Biochemist: The target is an acyl-homoserine-lactone synthase from Halomonadaceae, perhaps only one domain of it. Target sequence: MKKMNHGLTTKVVVYDDLSDSKEREIYTVRKEAFVDRRGWDIPTYDGGAWERDQYDDSSSMYIVVETEEHIQGCVRVRPSLIPNVTRGIVSELSLQEDYFLAKVGNGQVWEASRFALKTTRNSSFVRVDGVDIRTVLLFGEMLNLALQNNTSCYEVIVDGLMKKVLSRAKWDLDIVHKGRGSKNESVYYGLLGCSENQYKKMKLLIDKAFGLLV
The binder is a minibinder of 74 residues. Starting sequence: MKNFSKEERKEIKKILRKKLKKFMKENSSNDEDSIQLRKMMLRMFFLVMNALNGEGEDGDDEDDEFLLLYIKLQ

This is the structural model for those sequences.
């Protein structure tokens, strides 16, 4: 076995290295997932065939899971410089710095957004513990990339569906604020820890998923 | 944060909300620096509010207006 089972592989691509066709494919996957399937109100969406915003720029990296022919899922990740300024403000307000450090860790913080799977009509990908194999592979590569970059956590805004998916994948969301979106849906701002142990758990889930594809 | 009484935490939260509202009004331009600054302050606000809540995971419902602002900036 030289590639992921059934031709699925993961790849990390910096925005500036995206071909035009791959870039459009990512935006199409996002539009179909967020607008068509989920019905999200995205303030930057213009009604067209693609979902993109101002943060699709040179600061972004894209993790994709793909077959030889098509992107099957993606997530956008970007560095966050917020932890250093937040630590300064926490200290100025005489708040406990130990709480902040325990929350976000000593490494970098990155943001992850625009997690999307390609819509399929007639077939579904293998699920492991209730999680689509494409999602497990994307989470695994997020964790692999975080370990390579000394990233302590990803900050995310997710809905209830993604919160459940994270729980099933055993990637515990440390909820900072639970609130309501513009349509009164549950929305969570939280942190995803990126430890060696978390990566090992995700690798076990990936290995289990490969066993199901035999 | 464990050293603040419940009433002291309420008062600190009120002050932080007022300061955040003022900051957002004063930094409302659409240039990239102002947008990044507003995003940074909203993130900080939620982390500080979470620290004030101690072991509670949920935020206060009245802070949902700030979550909506944060979502719009994403």
């Amino acid at each position: 076995m030289k590639k992921m089972n059934h031709g699925l592989t993961t790849k990390v691509v910096v925005y500036d290295d995206l071909s035009d066709s791959k870039e459009r494919e990512i935006y199409t996957v996002r539009k179909e997932a967020f607008v068509d399937r989920r019905g999200w109100d995205i303030p930057t969406y213009d009604g067209g065939a693609w979902e993109r915003d101002q943060y699709d720029d040179s600061s972004s990296m894209y993790i994709v899971v793909e077959t030889e022919e098509h992107i099957q899922g993606c997530v956008r990740v970007r560095p966050s410089l917020i932890p250093n300024v937040t630590r300064g403000i926490v200290s100025e307000l005489s708040l406990q710095e130990d709480y902040f450090l325990a929350k976000v860790g000593n490494g970098q913080v990155w943001e992850a957004s625009r997690f999307a799977l390609k819509t399929t009509r007639n077939s579904s990908f293998v699920r492991v513990d209730g999680v689509d194999i494409r999602t497990v592979l994307l989470f695994g590569e997020m964790l692999n990339l975080a370990l390579q970059n000394n990233t302590s956590c990803y900050e995310v805004i997710v809905d209830g569906l993604m919160k459940k998916v994270l729980s099933r994948a055993k990637w515990d969301l440390d909820i900072v604020h639970k609130g309501r979106g513009s349509k009164n849906e549950s929305v969570y701002y939280g942190l995803l820890g990126c430890s060696e142990n978390q990566y090992k758990k995700m690798k076990l889930l990936i290995d289990k998923a490969f066993g199901l594809l035999v | 944060m464990k050293n603040f009484s419940k009433e002291e935490r309420k008062e600190i939260k009120k002050i932080l909300r007022k300061k955040l509202k003022k900051f957002m009004k004063e930094n409302s331009s659409n240039d990239e620096d102002s947008i990044q600054l507003r995003k940074m302050m909203l993130r900080m606000f939620f982390l500080v509010m979470n620290a004030l809540n101690g072991e509670g995971e949920d935020g206060d419902d009245e802070d949902d207006e700030f979550l909506l602002l944060y979502i719009k900036l994403q």
What does the site look like?

Structural biologist: Target helices supply a largely nonpolar patch, including Val85, Ile89, Leu93 and Phe100, with Lys103 at its edge. Strands add Glu111, Glu155, Ile157, Val176, His177, Val187 and Tyr189, and loops add Tyr55 and Leu81. The binder lays its helices 2 and 3 across this surface. Structures and outcomes alike are computed, so experiments might tell a different story.

Biochemist: Take R43Y + L68V + Q74L, made in the starting design. Binder Arg43, on helix 2, pairs with target Glu111 and Glu155. Leu68, on helix 3, lies against Gly181 and Ser182, and Gln74, at the tail, lightly touches Asp53, Tyr55, Glu111 and Ile157. What is your verdict: a help, a hindrance, or neither for binding the target?

Structural biologist: A hindrance, by prediction. The starting design remains the best design so far. The model finds no reliable pose for the variant, so its new contacts can't be read. Tyrosine lacks arginine's positive charge, so losing the pairing with two glutamates may contribute, but the three replacements aren't separated.

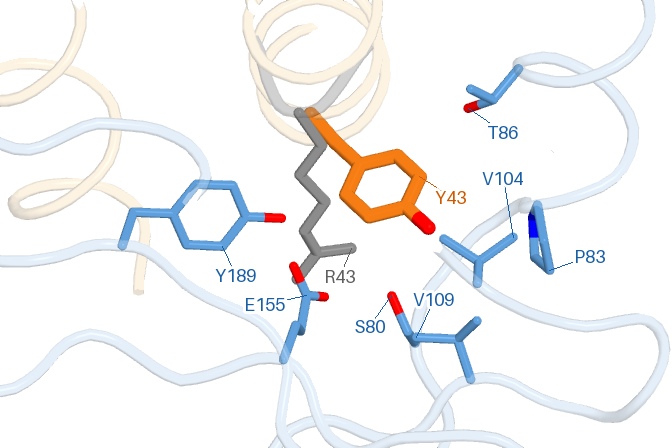
Close-up of R43Y, with the old side chain gray, the new one orange and the target's residues, among them Ser80, Thr86, Glu155 and Tyr189, blue. The close-ups each come from a single predicted structure, whose polar contacts are dashed; the discussion ignores those that don't recur across predictions.

Biochemist: Next, I35A + E57D + I71L. Binder Ile35, on helix 2, grazes target Tyr55; Glu57, in the loop before helix 3, grazes Ile175; Ile71, on helix 3, rests on Ile157. Gain, loss or no change?

Structural biologist: A predicted loss, so the starting design still leads. Again the pose is unreliable. The old contacts don't explain the result: two of these residues hardly meet the target, and isoleucine to leucine is a mild replacement.

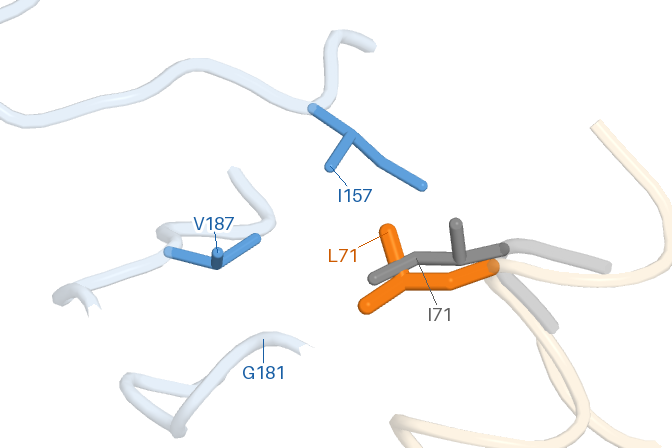
Close-up of I71L, with target Ile157, Gly181 and Val187.

Biochemist: Now V48A + L67F. Binder Val48, on helix 2, sits against target Leu95. Leu67, on helix 3, covers His177, Gly179 and Val187. Does the binder attach to the target better than before?

Structural biologist: Yes, much better, according to the model, and both replacements are carried forward. Ala48 still meets Leu95, while Phe67 keeps its old contacts and adds target Tyr189. Nearby, binder Ile71 gains Val187, though Met44 loses Thr86 and Asp58 loses Lys178. The larger aromatic ring probably covers more of the strand surface, but V48A came along with it.

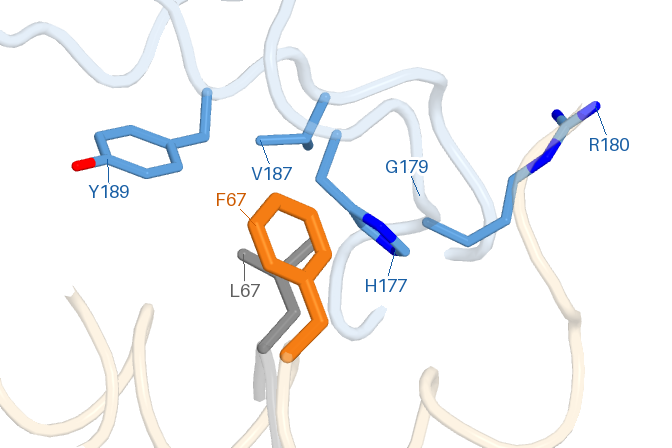
Close-up of L67F, with target His177, Gly179, Arg180, Val187 and Tyr189.

Biochemist: On that design, consider R43G + F46L + Y70K. Binder Arg43 now hydrogen-bonds to target Ser80 and lies on Leu81, besides pairing with Glu111 and Glu155. Phe46, also on helix 2, covers His177 and Tyr189. Tyr70, on helix 3, hydrogen-bonds to Glu155 and packs against Ile157 and Tyr189. A help, a hindrance, or neither?

Structural biologist: A severe hindrance, as modelled; the best design so far is unchanged. No trustworthy pose emerges. Glycine has no side chain with which to replace arginine's charge and reach, a likely part of the loss, but all three positions held real contacts and can't be told apart.

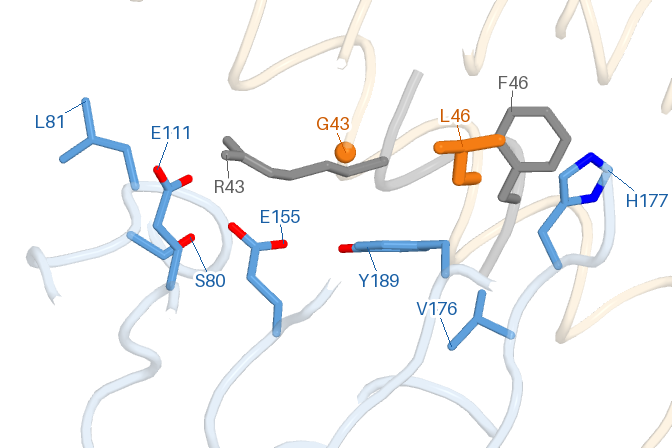
Close-up of R43G and F46L, with target Ser80, Glu111, Glu155, His177 and Tyr189.

Biochemist: K39R + M41A + N53R, then. On helix 2, binder Lys39 pairs with target Glu111 and Met41 just brushes Leu93. Asn53, in the loop after that helix, has no steady target contact. Gain, loss or no change?

Structural biologist: A gain, the model predicts, and all three are carried forward. Arg39 keeps Glu111 and adds packing on Tyr55, although it sits near the like-charged Arg78. Ala41 only skims Ile89 and Leu93. The side chain of Arg53 hydrogen-bonds to the backbone of Val176, and on helix 1 binder Leu16 and Lys19 pick up contacts around Leu93 to Leu95. Arginine's longer polar side chain may be what gives position 53 a role.

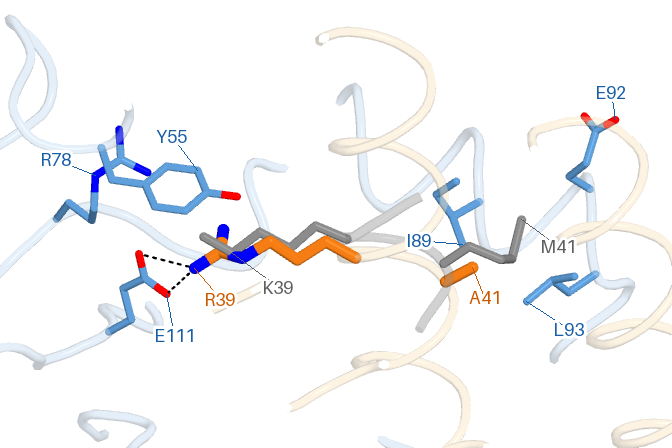
Close-up of K39R and M41A, with target Tyr55, Arg78, Ile89, Leu93 and Glu111.

Biochemist: What about D33E + Q36D + L68K? Binder Asp33 and Gln36, early in helix 2, have no steady target contact, and Leu68 rests on target Gly181. Is the variant expected to attach better than before?

Structural biologist: Yes, it's predicted to attach better, and the three replacements stay. Asp36 now hydrogen-bonds to Tyr55. Glu33 still touches nothing steadily, and Lys68 lightly meets Arg180 and Gly181. Elsewhere contacts shift both ways: binder Ala48 gains Phe100, while Leu47 loses Val104. The new polar contact at Tyr55 may help, but the gain can't be pinned on one replacement.

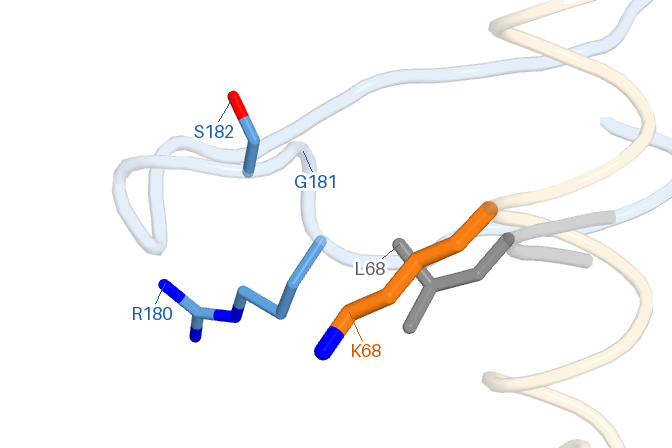
Close-up of L68K, with target Arg180, Gly181 and Ser182.

Biochemist: Then F67Q + Y70F. Binder Phe67 covers target His177, Gly179, Val187 and Tyr189; Tyr70 lies on Ile157 and Tyr189. Your verdict: a help, a hindrance, or neither?

Structural biologist: A large hindrance, on the computed evidence, so neither is kept. Phe70 holds the same two packing contacts. Gln67 hydrogen-bonds to His177 and to the backbone of Val187, but no longer packs on Gly179, Val187 or Tyr189. Swapping an aromatic ring for a polar chain probably costs more than those hydrogen bonds return.

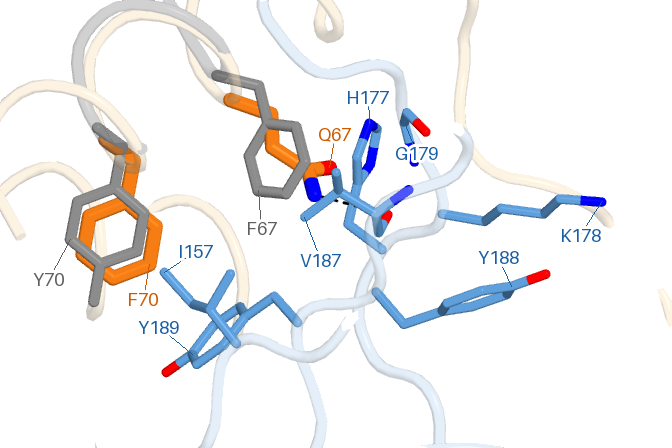
Close-up of F67Q and Y70F, with target Ile157, His177, Gly179, Val187 and Tyr189.

Biochemist: L47A + A51G + D63N is next. On helix 2, binder Leu47 packs against target Phe100 and Val176, and Ala51 against Tyr99. Asp63, on helix 3, lightly touches His177. Gain, loss or no change?

Structural biologist: A large predicted loss; the best design so far stands. Ala47 merely grazes Phe100 and Val104, Gly51 grazes Lys103, and Asn63 does what Asp63 did. Binder Asn50 also loses its hydrogen bonds to Lys103 and to the backbone of Val176. Less nonpolar side chain against Phe100 is a plausible cause, with L47A and A51G both implicated.

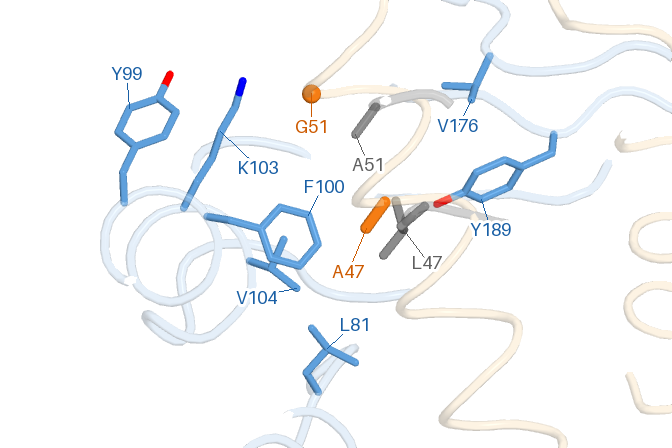
Close-up of L47A and A51G, with target Tyr99, Phe100, Lys103, Val104 and Val176.

Biochemist: Now M44L + N50D + G59E. On helix 2, binder Met44 packs on target Thr86, Ile89 and Phe100, and Asn50 hydrogen-bonds to Lys103 and to the backbone of Val176. Gly59, in the loop before helix 3, touches nothing steadily. Does this variant bind better than before?

Structural biologist: Yes, better, by prediction, and all three are carried forward. Leu44 keeps its contacts and adds Leu81. Asp50 forms a salt bridge with Lys103, giving up the bond to the Val176 backbone. Glu59 settles on His177 and Lys178, and its side chain hydrogen-bonds to the Lys178 backbone. Negative charge near target lysines likely suits this edge, though the trio was tested only together.

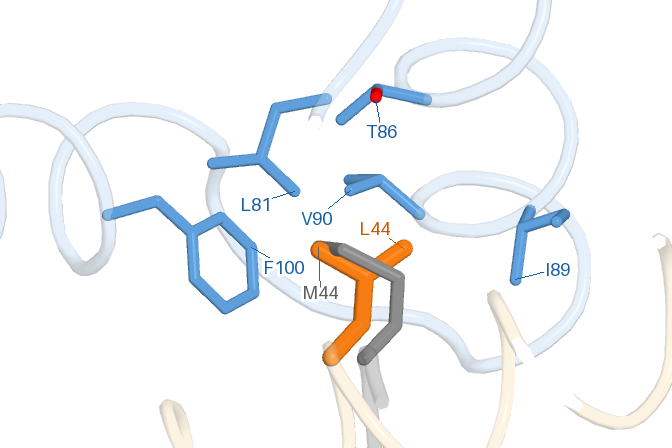
Close-up of M44L, with target Leu81, Thr86, Ile89, Val90 and Phe100.

Biochemist: On that design, F4Q + K68I + L73F. Binder Phe4, near the start of the chain, grazes target Tyr99; Lys68 packs along Arg180; Leu73, at the end of helix 3, grazes Tyr55. A help, a hindrance, or neither?

Structural biologist: A hindrance, and a large one in the model's view; nothing is kept. Gln4 loses its contact, Ile68 only skims Arg180, and Phe73 touches Tyr55 as lightly as leucine did. Binder Met1, Glu32 and Asp36 also lose packing on the target. These small changes don't account for so large a drop.

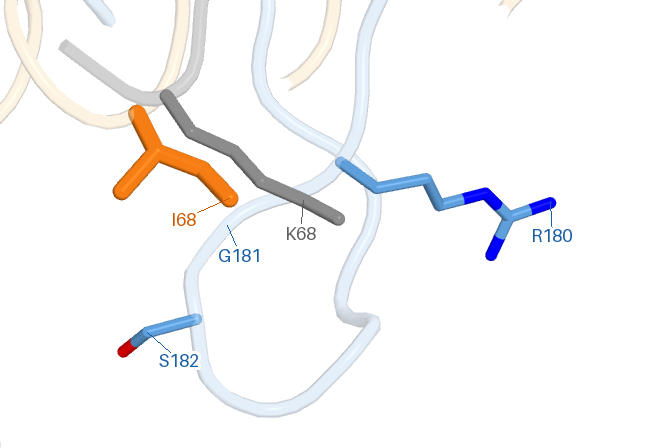
Close-up of K68I, with target Arg180, Gly181 and Ser182.

Biochemist: I35L + E59D + K72Y? Binder Ile35 lightly touches target Gln54 and Tyr55. Glu59 holds His177 and Lys178, and Lys72, on helix 3, grazes Pro43. Gain, loss or no change?

Structural biologist: Loss, the predictions say, so the earlier design stays in front. Leu35 behaves like isoleucine, and Tyr72 actually gains packing on Pro43. Asp59 keeps the hydrogen bond to the Lys178 backbone but loses its packing on that residue. Aspartate's shorter side chain may matter here, though the other replacements cloud the point.

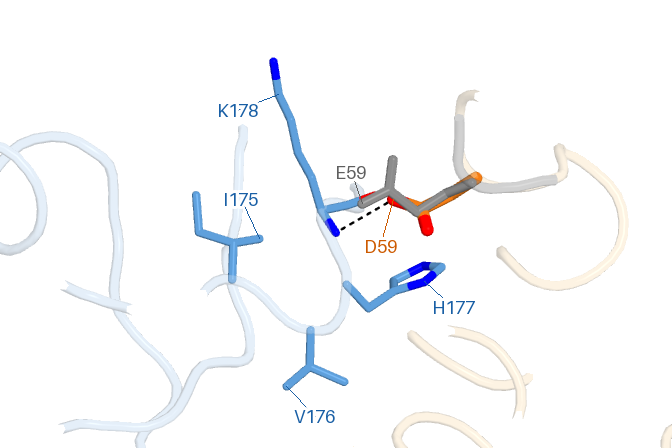
Close-up of E59D, with target Ile175, Val176, His177 and Lys178.

Biochemist: Three positions on helix 2 next: L37A + F46A + L47Q. Binder Leu37 brushes target Ile89, Phe46 covers His177 and Tyr189, and Leu47 packs on Phe100 and Val176. Is it expected to attach better?

Structural biologist: No, far less well, and the best design so far is unchanged. The model can't place this variant dependably. Two large nonpolar side chains give way to a small one and a polar one, which probably strips away much of the packing, but the shares of F46A and L47Q remain unknown.

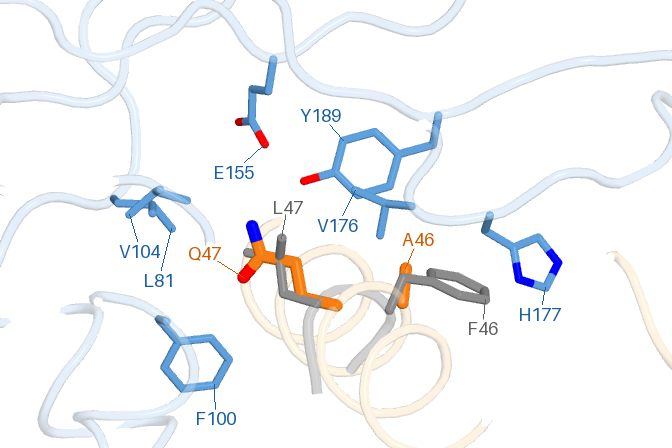
Close-up of L47Q and F46A, the variant laid onto the earlier design's pose, with target Phe100, Val104, Val176, His177 and Tyr189.

Biochemist: D58E + L69A + Y70L, please. Binder Asp58, in the loop, and Leu69, on helix 3, have no steady target contact, while Tyr70 packs on target Ile157 and Tyr189. A help, a hindrance, or neither?

Structural biologist: Neither, really: predicted binding is about as before, and the replacements aren't carried forward. Leu70 keeps both contacts, and Glu58 and Ala69 remain without steady ones. Leucine is nonpolar enough to serve against Ile157, which suggests the tyrosine hydroxyl isn't essential.

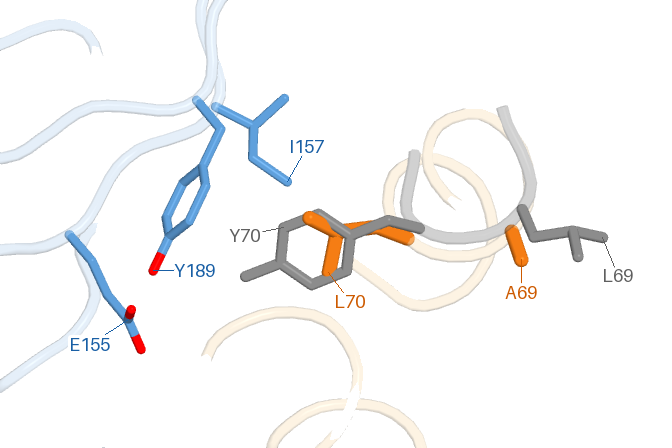
Close-up of Y70L and L69A, with target Glu155, Ile157 and Tyr189.

Biochemist: And L37Y + R43H + E59L? Binder Leu37 brushes target Ile89; Arg43 engages Ser80, Leu81, Glu111 and Glu155; Glu59 holds His177 and Lys178. Gain, loss or no change?

Structural biologist: A heavy loss, as computed; none is kept. Tyr37 has no steady contact. His43 packs on Glu155 and Tyr189 but drops the salt bridges and the Ser80 hydrogen bond. Leu59 still packs on His177 and Lys178 without the backbone hydrogen bond. Losing polar and charged partners at 43 and 59 fits the result, in proportions nobody can assign.

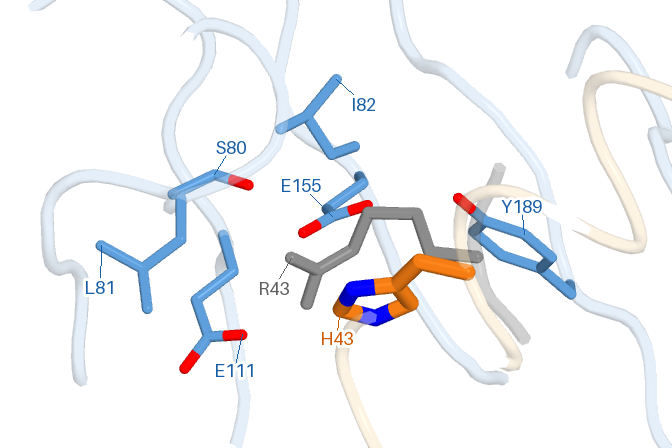
Close-up of R43H, with target Ser80, Leu81, Glu111, Glu155 and Tyr189.

Biochemist: R43K + L44F + F46P, again on helix 2. Binder Arg43 has the contacts just described, Leu44 packs on target Leu81, Thr86, Ile89 and Phe100, and Phe46 on His177 and Tyr189. Does it bind better than before?

Structural biologist: No, much worse, the model predicts, and the best design so far holds. There is no dependable pose. Proline disfavors the middle of a helix, so F46P could well disturb the whole segment. That leaves the effects of R43K and L44F unresolved.

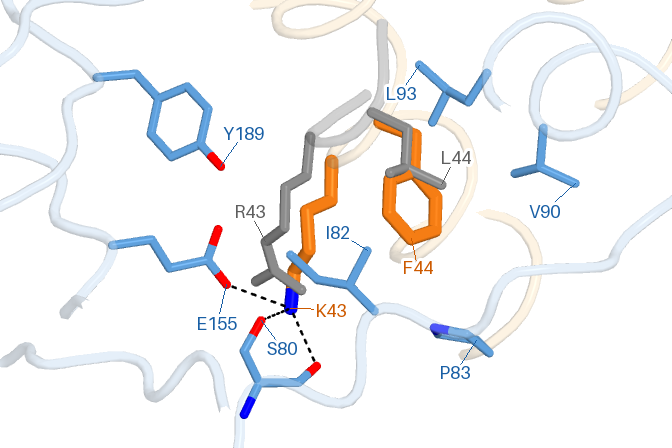
Close-up of L44F and R43K, with target Ser80, Val90, Leu93, Glu155 and Tyr189.

Biochemist: F46Q + I71W, then. Binder Phe46 covers target His177 and Tyr189, and Ile71 packs on Val187. Your verdict?

Structural biologist: A strong hindrance, in the model's judgment, so both are dropped. The pose is too uncertain to read. Glutamine is a poor stand-in for an aromatic ring on that surface, and tryptophan may be too bulky at 71; either could be responsible.

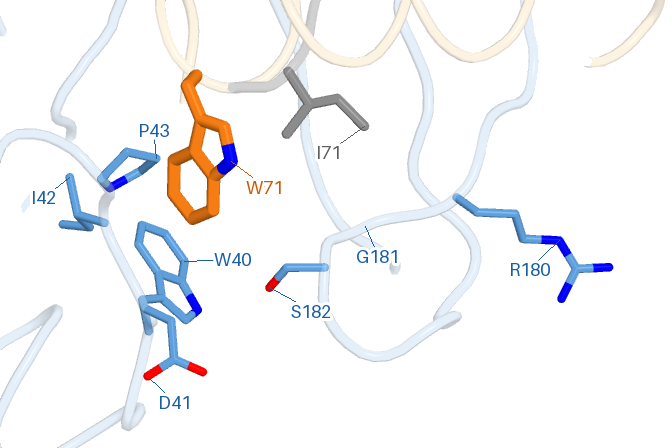
Close-up of I71W, with target Trp40, Pro43, Arg180, Gly181 and Ser182.

Biochemist: S28D + Y70L? Binder Ser28, in the loop between helices 1 and 2, has no steady target contact, and Tyr70 packs on target Ile157 and Tyr189. Gain, loss or no change?

Structural biologist: No real change is predicted, and the best design so far is retained. Asp28 still has no steady contact, and Leu70 again keeps Ile157 and Tyr189. That supports the same inference: packing matters more at 70 than the hydroxyl.

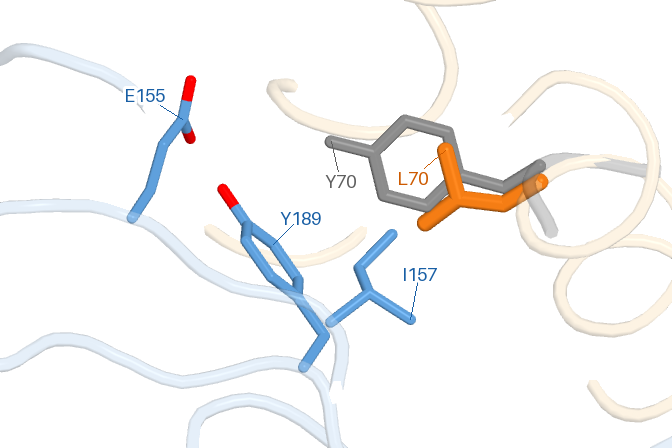
Close-up of Y70L, with target Glu155, Ile157 and Tyr189.

Biochemist: Lastly, F67L + K68R + Q74E. Binder Phe67 covers target His177, Gly179, Val187 and Tyr189; Lys68 packs on Arg180; Gln74 packs on Ile157, and its backbone hydrogen-bonds to Arg114. Does the binder attach better?

Structural biologist: No, far less well, by prediction, with no reliable pose. Leucine offers less surface than phenylalanine at 67, consistent with the earlier gain from L67F, but K68R and Q74E may share the blame.

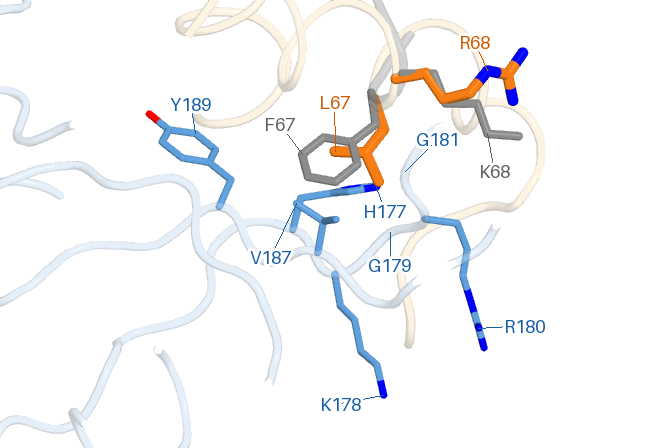
Close-up of F67L and K68R, the variant laid onto the earlier design's pose, with target His177, Gly179, Arg180, Val187 and Tyr189.

Biochemist: Which design finishes in front?

Structural biologist: The one completed by M44L + N50D + G59E, which is predicted to bind far better than the starting design. Its sequence: MKNFSKEERKEIKKILRKKLKKFMKENSSNDEESIDLRRMALRLFFLAMDALRGEGEDEDDEDDEFFKLYIKLQ

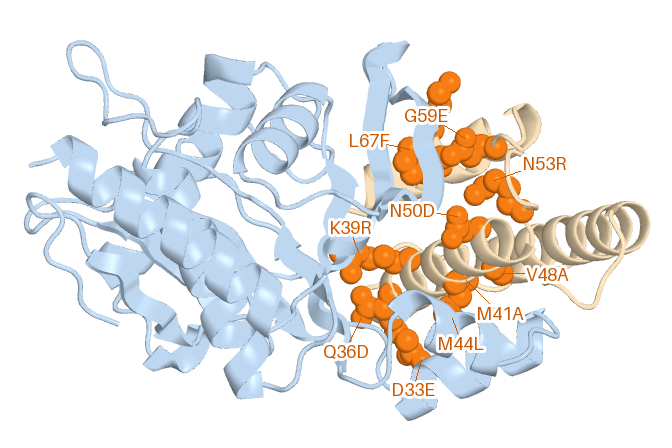
The whole final complex, target pale blue and binder pale orange, with side chains that differ from the start as orange spheres.

Biochemist: So what does this target want from a binder?

Structural biologist: The predictions favor a nonpolar core on binder helix 2: leucine at 44 and 47 against target Phe100 and its neighbors, and phenylalanine at 46 against His177 and Tyr189. Every variant that altered 46 or 47 fell sharply, though always in company. On helix 3, they favor phenylalanine at 67, where glutamine and leucine both appear in large losses. Position 70 needs packing on Ile157 and Tyr189, which tyrosine or leucine can provide, and 71 seems best left as isoleucine.

Around that core, charge should match the target. Arginine at 43 faces Glu111 and Glu155, and tyrosine, glycine, histidine and lysine there all came with losses, none tested alone. Aspartate at 50 suits Lys103. Glutamate at 59 suits the Lys178 edge better than aspartate or leucine appears to, and arginine at 53 can reach the Val176 backbone. Lysine at 68 sits in the best design despite facing Arg180, for reasons the contacts don't settle.

What to avoid, then, is shrinking or adding polarity to the core, placing proline within helix 2, or discarding the charge at 43. Most of these lessons come from combined replacements, so single ones would be the clearest next test.